Nanobody variants against UDP-N-acetylglucosamine 2-epimerase

The target is the non-hydrolyzing UDP-N-acetylglucosamine 2-epimerase from the Terrabacteria group.

Target sequence: MTDWLGESRLILLTAHRRENLGEPMRQIFRAIARIAREFPDVKVVYPVHMNPAVREPANEILGDCANVRLIEPLDVLAFHNLMARSYLILTDSGGIQEEAPSLGKPVLVLRDVTERPEGIDAGTLKLVGTDEERVYAESVRLLTDADAYAKMSGAKNPYGDGLASERIASAVCAWQNTHRKV

Starting nanobody, numbered sequentially along the chain: EVQLLESGGGLVQPGGSLRLSCAASGRTDGLKSMGWFRQAPGKGREFVATILLTADLTYYGDSVKGRFTISRDNSKNTAYLQMNSLRAEDTAVYYCAASKRLGRDYREEVEYQYWGQGTQVTVSS

In silico complex, binder last:
Amino acid sequence: MTDWLGESRLILLTAHRRENLGEPMRQIFRAIARIAREFPDVKVVYPVHMNPAVREPANEILGDCANVRLIEPLDVLAFHNLMARSYLILTDSGGIQEEAPSLGKPVLVLRDVTERPEGIDAGTLKLVGTDEERVYAESVRLLTDADAYAKMSGAKNPYGDGLASERIASAVCAWQNTHRKV
Amino acid sequence: EVQLLESGGGLVQPGGSLRLSCAASGRTDGLKSMGWFRQAPGKGREFVATILLTADLTYYGDSVKGRFTISRDNSKNTAYLQMNSLRAEDTAVYYCAASKRLGRDYREEVEYQYWGQGTQVTVSS
């Protein structure tokens, strides 16, 4: 993995929620495919949920993108290392929304609502939903505008320093439990 | 090969307006960005504005925000720079720039593959 990533900017994608199955999921994947084709220095890693309703459209839409890797679910340490290496995180996971700000990683939330409104208020999260054009445009903004990125990556962590390790472990465990139960 | 041709430069009084045009010709399919840089006498080239054609996102240098507007025509082969409330410090040669790839920072010259020869804008009473 590290050799493949090289000096590239990593986008970490997690998308698995039942409400996003079908067309919303396909719109997310189409946005990712456009980004991957248009930014040669960007690579995408997507630990794909076991559910065929996720895996089949993921392979269909993203399977031919040279700079996108669909991988099996990761253990806690490997997942944390990908988060720490990432430039940008696109996720529909509540647990990851809490962890990414403590690592200084901007998060685009693939939902219309969040259980973590503190991140929105602090500027570390942005709700973008699943619309292909919106997911694409917001990602492009963070890939091409260093000031926009710095503001979002430098936003104050609402959870403080002292609990970062515990929150990271909890978010990875929650994500893993979701992926294991399908 | 892409060729860029600027037009619309000239002499204008402080507070006035000008509209620059940049026409792209040649193999223009796949252009991803078009923008403007300027160079005042004795200075390095300064970022002015850019439009990312695929996302329809526009960006401006701090010194021109609120006064300049970048736009494009429906064919996406021509970019325009509307310059309002012009000041003496806007005096420069204005260069059109374009690229078929997107990179890390729209403000950097290295992000642009193609360059025009420039058009002079002079703001003087």

All structures are computed, and every statement about binding rests on a prediction of the interface rather than a measurement.

1. Arg104Tyr, in CDR3 of the starting nanobody, gives a large predicted loss. The arginine forms a salt bridge with target Asp41, hydrogen-bonds to the backbone of target Glu7 and rests against target Arg9 despite their shared charge. With tyrosine, no reliable complex emerges. A neutral, rigid ring probably cannot stand in for a flexible, positively charged hydrogen-bond donor here.

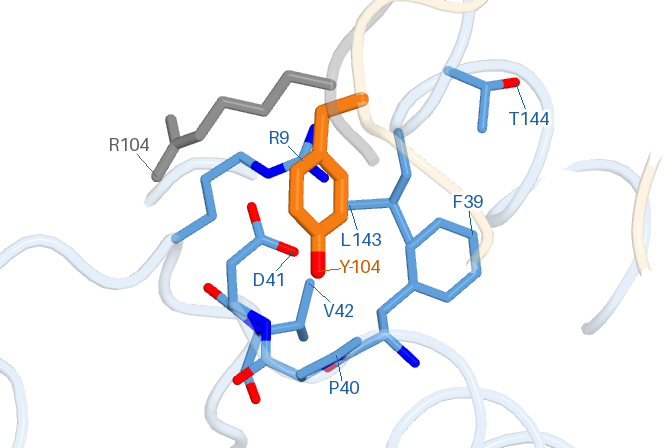
Arg104Tyr overlaid on the starting pose near target Arg9 and Asp41, with the old side chain gray, the new one orange and target residues blue. The close-ups each come from a single predicted structure, whose polar contacts are dashed; the text goes by what most predictions agree on, which may be fewer bonds.

2. Leu102Pro/Tyr106Phe, both in CDR3, also produces a large predicted loss. Pro102 still touches target Phe39, and Phe106 retains the tyrosine's backbone hydrogen bond with target Thr144 and its packing on Thr144 and Asp145. Elsewhere the fit shifts: in CDR2, Thr54 stops packing on target Tyr136, Ala55 leaves Val140, and Leu57 moves from Arg141 to Val140. Proline may reshape the loop, but neither replacement can be singled out.

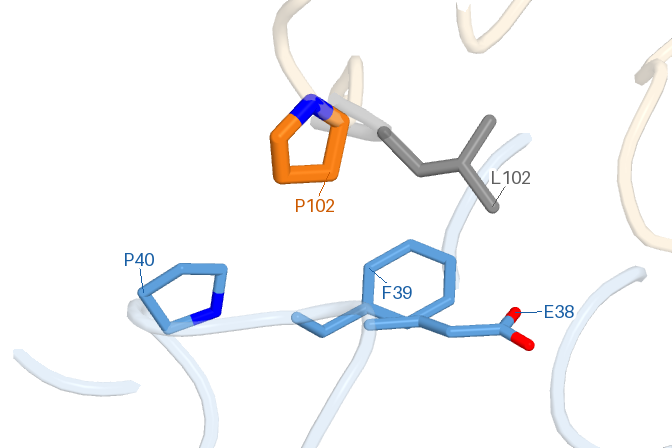
Leu102Pro beside target Glu38, Phe39 and Pro40.

3. Lys32Leu/Tyr59His yields a predicted gain and becomes the current lead. In CDR1, Lys32 only grazes target Glu38, whereas leucine packs against it. In CDR2, His59 lies on target Asp145 as the tyrosine did. CDR3 also engages more closely, with Arg101 meeting target Pro40 and Leu102 forming a backbone hydrogen bond with Glu38. This candidate alone does not show which replacement helps.

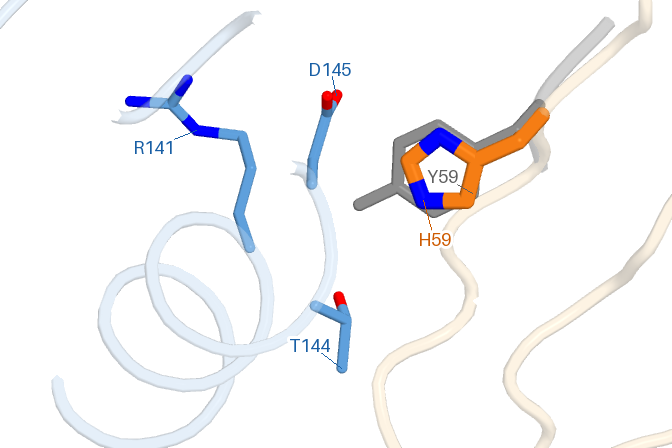
Tyr59His beside target Arg141, Thr144 and Asp145.

4. With Leu52Trp/Gly103Lys, predicted binding falls far below the current lead. Leu52 of CDR2 packs on target Thr144, and the backbone of Gly103 in CDR3 hydrogen-bonds to target Arg9; the candidate has no dependable pose. Tryptophan may be too bulky, and lysine both restricts a flexible backbone and brings positive charge near Arg9. Either could be responsible.

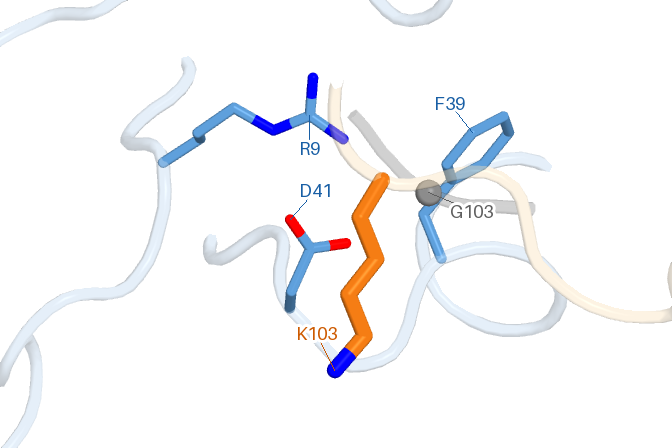
Gly103Lys with target Arg9, Phe39 and Asp41.

5. Tyr106Ser results in a large predicted loss. In the current lead, the tyrosine packs on target Thr144 and Asp145 while its backbone hydrogen-bonds with that of Thr144. Serine could in principle make the same bond, yet no convincing complex forms. The ring may supply the packing that holds this part of CDR3 in place.

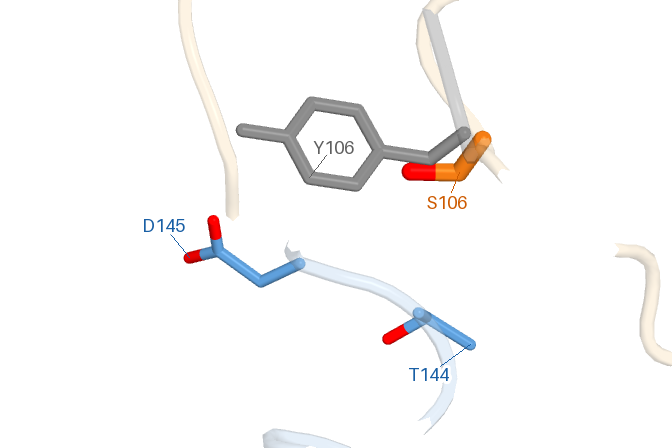
Tyr106Ser overlaid on the earlier pose, beside target Thr144 and Asp145.

6. His59Tyr restores the original CDR2 residue and brings a predicted gain, making this the current lead. Both rings pack on target Asp145, and the only other contact change is that binder Tyr106 no longer packs on target Thr144, so the contacts do not explain the improvement. Lys32Leu is now the sole difference from the start, which assigns the earlier benefit to the leucine. It plausibly fits against the carbon portion of target Glu38 better than the mobile lysine.

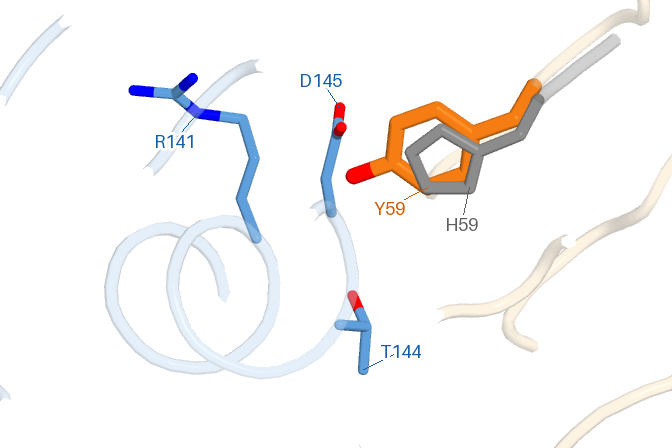
His59Tyr beside target Arg141, Thr144 and Asp145.

7. Thr54Ser/Leu102Tyr shows a predicted loss. Ser54 still packs on target Tyr136 but lacks the threonine's hydrogen bond to it. Tyr102 keeps the leucine's contacts with target Glu38 and Phe39 and adds packing on Glu38. Binder Tyr59 and Tyr106 gain contacts with target Thr144, but Tyr106 loses its backbone bond there and its packing on Asp145, and Arg107 loses its salt bridge to target Asp147. The added contacts apparently do not compensate, although the two replacements cannot be separated.

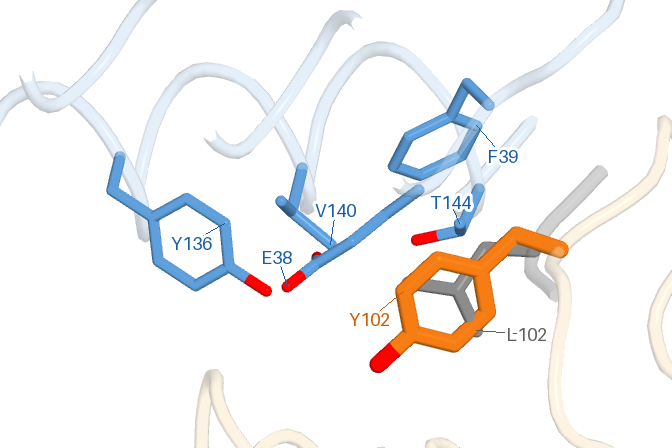
Leu102Tyr among target Glu38, Phe39, Tyr136, Val140 and Thr144.

8. For Tyr59Gln/Arg107Leu, the predicted loss is large. The candidate gives up the ring that lies on target Asp145 and the CDR3 charge that pairs with target Asp147, and its placement becomes uncertain. Leucine cannot form a salt bridge and glutamine offers less packing surface, so either change may weaken the hold on this acidic stretch.

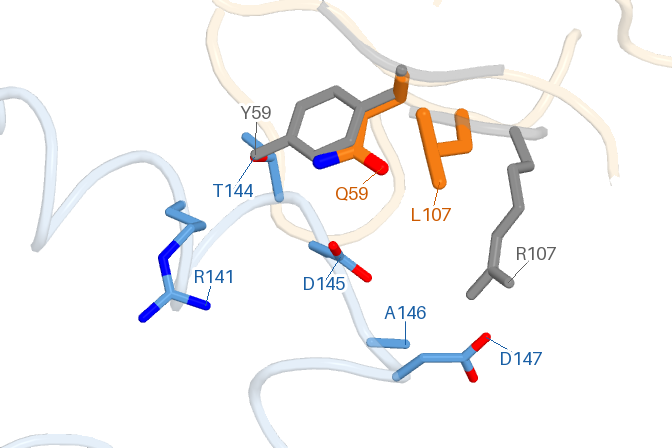
Tyr59Gln/Arg107Leu overlaid on the earlier pose, near target Thr144, Asp145 and Asp147.

9. Tyr106Glu lowers predicted binding sharply. The current lead's tyrosine packs on target Asp145 and shares a backbone hydrogen bond with Thr144, whereas the glutamate variant has no trustworthy pose. Repulsion from Asp145 may contribute, but neutral serine also fares badly, so removal of the ring is the simpler shared explanation.

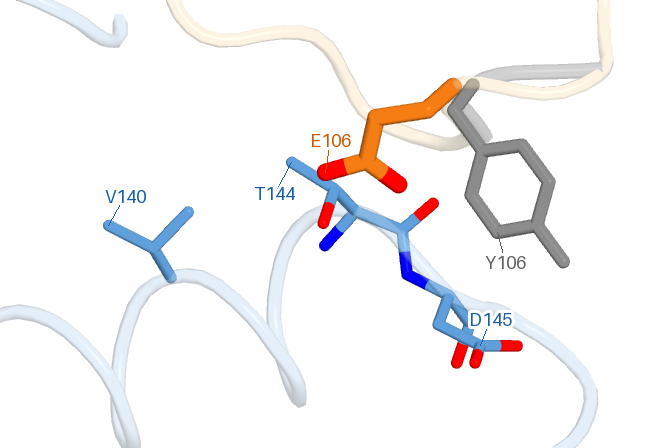
Tyr106Glu overlaid on the earlier pose, near target Val140, Thr144 and Asp145.

10. Leu32Tyr/Arg104Ala incurs a large predicted loss, and no reliable complex is obtained. Tyrosine puts a bigger side chain where leucine packs on target Glu38, and alanine can reach neither target Asp41 nor the Glu7 backbone as arginine does. Given candidate 1, removing the arginine could be enough, leaving the effect of Tyr32 unknown.

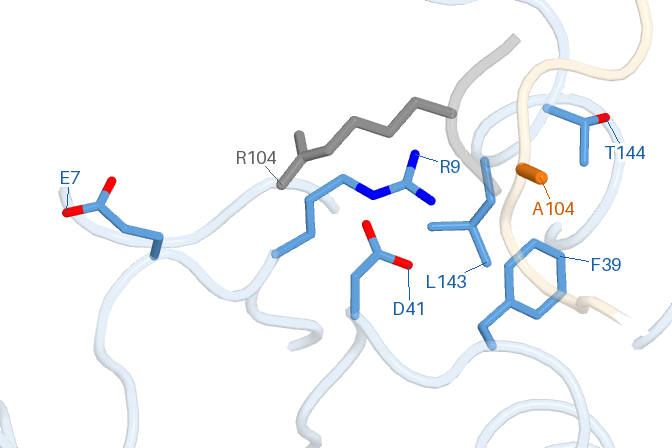
Arg104Ala overlaid on the earlier pose, near target Glu7, Arg9 and Asp41.

11. Leu102Pro/Tyr106Phe, now made in the current lead, again gives a large predicted loss. Here Leu102 has a backbone hydrogen bond with target Glu38 as well as its packing on Phe39, and Tyr106 contacts target Thr144 and Asp145. This time the model finds no convincing pose. Proline's constrained backbone may suit the loop poorly, though the missing hydroxyl at position 106 could also matter.

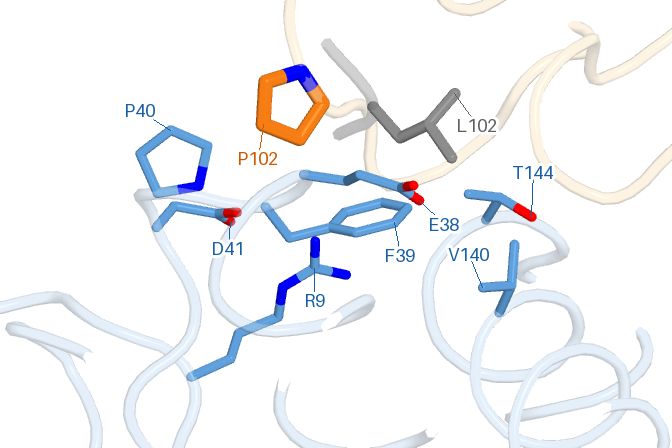
Leu102Pro with target Glu38, Phe39, Pro40 and Thr144.

12. Thr54Ile/Arg104Glu leads to a large predicted loss, with no settled binding mode. Isoleucine lacks the hydroxyl with which Thr54 can hydrogen-bond to target Tyr136. Glutamate relieves the like-charge pairing with target Arg9 but puts an acid near Asp41, the arginine's salt-bridge partner. The result fits a need for Arg104, without isolating it.

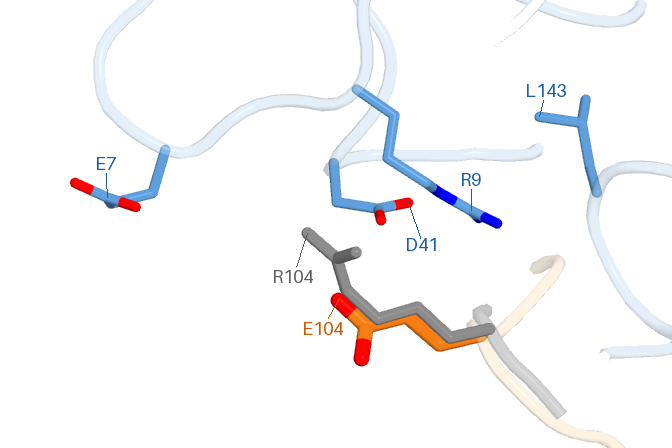
Arg104Glu overlaid on the earlier pose, near target Glu7, Arg9 and Asp41.

13. After Ser33Ala/Leu102Tyr, predicted binding is far weaker. Ser33 in CDR1 has no persistent contact with the target, while Leu102 engages target Glu38 and Phe39. The candidate cannot be placed reliably, although Tyr102 is accommodated in candidate 7. Ser33 might support the nanobody's own loops, or the tyrosine might fit poorly; the contacts do not decide between these.

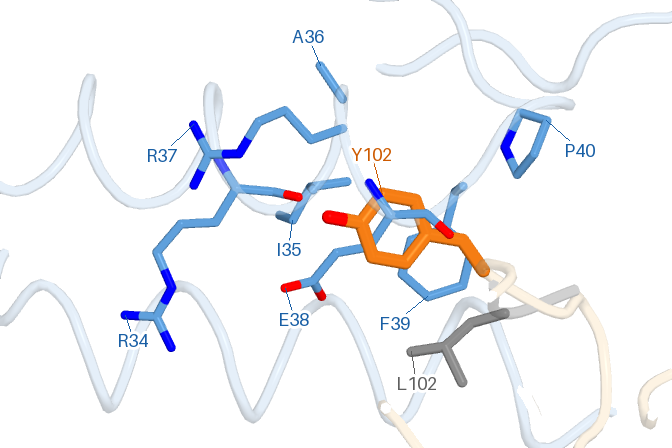
Leu102Tyr overlaid on the earlier pose, near target Ile35, Glu38 and Phe39.

14. Arg101Trp/Arg107Asn, both in CDR3, carries a large predicted loss. Trp101 packs on target Pro40 as arginine did, but Asn107 makes no lasting contact in place of the salt bridge to target Asp147. Binder Gly103, Arg104 and Tyr106 lose their hydrogen bonds to target Arg9, Glu7 and Thr144, respectively, despite new contacts from Tyr59 and Tyr106 to Thr144. The pair seems to unseat much of CDR3.

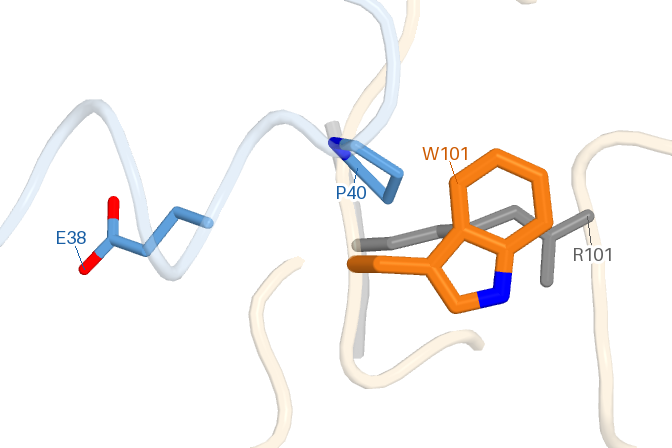
Arg101Trp beside target Glu38 and Pro40.

15. Thr54Met/Leu102Val causes a large predicted loss and leaves the pose unresolved. Methionine removes the hydroxyl facing target Tyr136. Valine is shorter than leucine and branches nearer the backbone, which could disturb both the packing on target Phe39 and the backbone bond with Glu38. Their separate effects remain unknown.

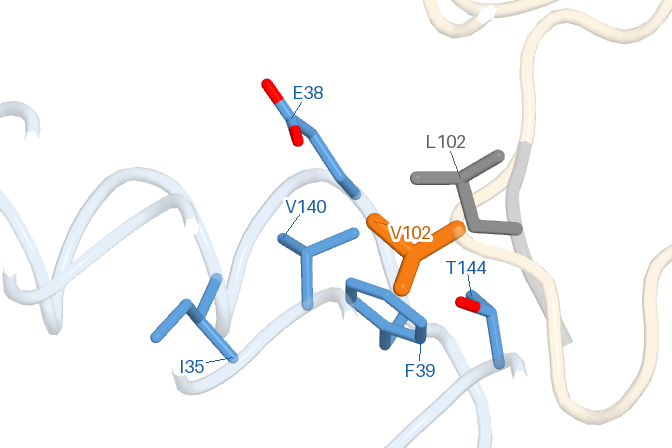
Leu102Val overlaid on the earlier pose, near target Glu38, Phe39 and Val140.

16. Leu52Thr brings a large predicted loss. The leucine packs on target Thr144, and with the shorter, more polar threonine no credible complex forms. Together with the tryptophan of candidate 4, which is not tested alone, this suggests a site suited to a medium-sized nonpolar side chain.

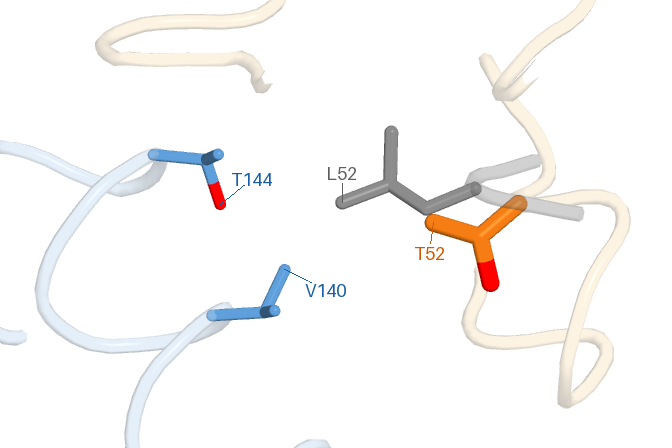
Leu52Thr overlaid on the earlier pose, beside target Val140 and Thr144.

17. With Tyr59Leu/Arg101His, the predicted loss is again large. Tyr59 lies on target Asp145 and Arg101 on target Pro40 in the current lead, but the candidate has no dependable placement. Leucine lacks the broad aromatic face and histidine lacks arginine's reach, and either difference might account for the result.

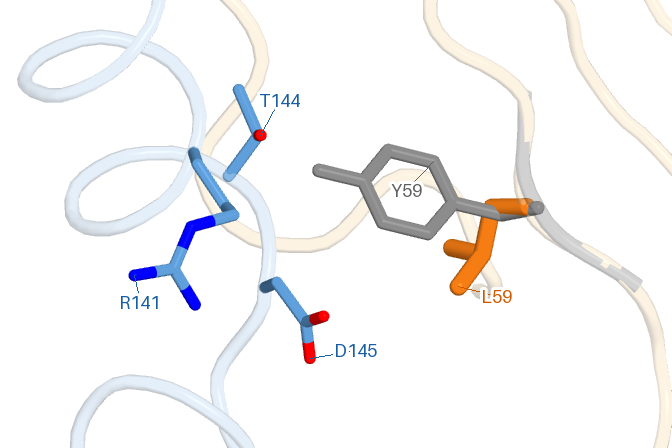
Tyr59Leu overlaid on the earlier pose, near target Arg141, Thr144 and Asp145.

18. Leu102Met produces a large predicted loss. Methionine keeps the packing on target Phe39 and also reaches Thr144, but the backbone hydrogen bond with Glu38 disappears, as does the bond from binder Arg104 to target Glu7. Leucine's particular shape, beyond its hydrophobicity, probably helps position CDR3.

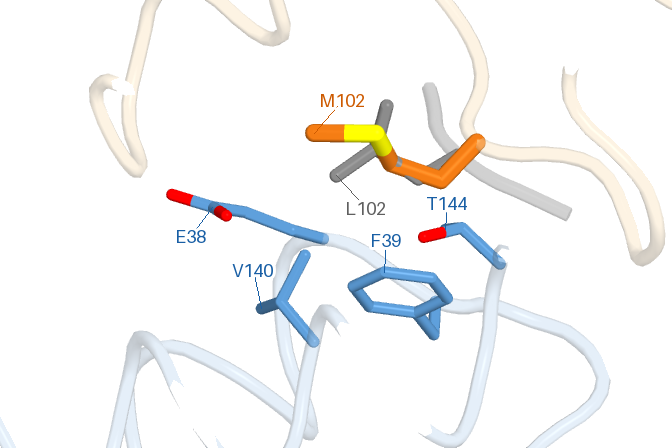
Leu102Met among target Glu38, Phe39, Val140 and Thr144.

The best design overall is candidate 6, which differs from the start only by Lys32Leu. It shows a large predicted gain over the starting nanobody, and its interface is modelled with confidence.

Final sequence: EVQLLESGGGLVQPGGSLRLSCAASGRTDGLLSMGWFRQAPGKGREFVATILLTADLTYYGDSVKGRFTISRDNSKNTAYLQMNSLRAEDTAVYYCAASKRLGRDYREEVEYQYWGQGTQVTVSS

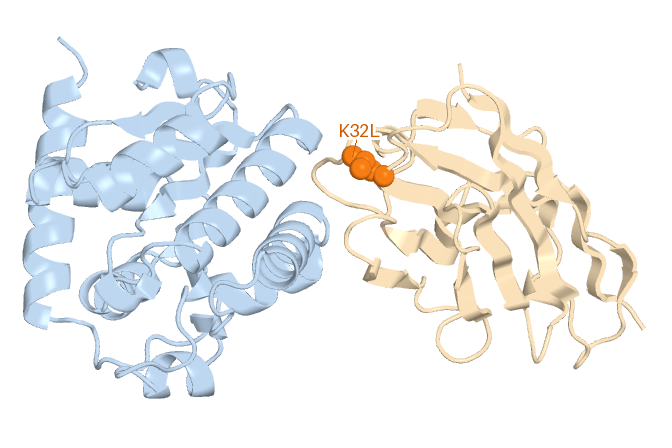
The final complex, with the target pale blue, the nanobody pale orange and the side chain that differs from the start as orange spheres.

Against this target, the predictions favor a binder that combines close packing with well-placed positive charges. Single replacements give the clearest evidence. They favor leucine at position 32 against target Glu38, leucine at 52 against Thr144, and leucine at 102 against Phe39, where it also allows a backbone bond with Glu38. Tyrosine is preferred at 59 and 106, both lying on target Asp145, and arginine at 104, where it links target Asp41 and the Glu7 backbone.

Paired replacements suggest, less firmly, keeping Thr54 for its hydrogen bond to target Tyr136, Arg101 against Pro40, Gly103 beside Arg9 and Arg107 for its salt bridge to Asp147. Binder Ala55 and Leu57 add packing along the target helix bearing Tyr136, Val140 and Arg141, but are never varied. The predictions disfavor removing the charge at 104, replacing the ring at 106 with a small or acidic side chain, and exchanging the leucines at 52 and 102 even for residues of broadly similar size. Extra packing is not favored when it comes at the expense of the hydrogen bonds that hold CDR3 against the target.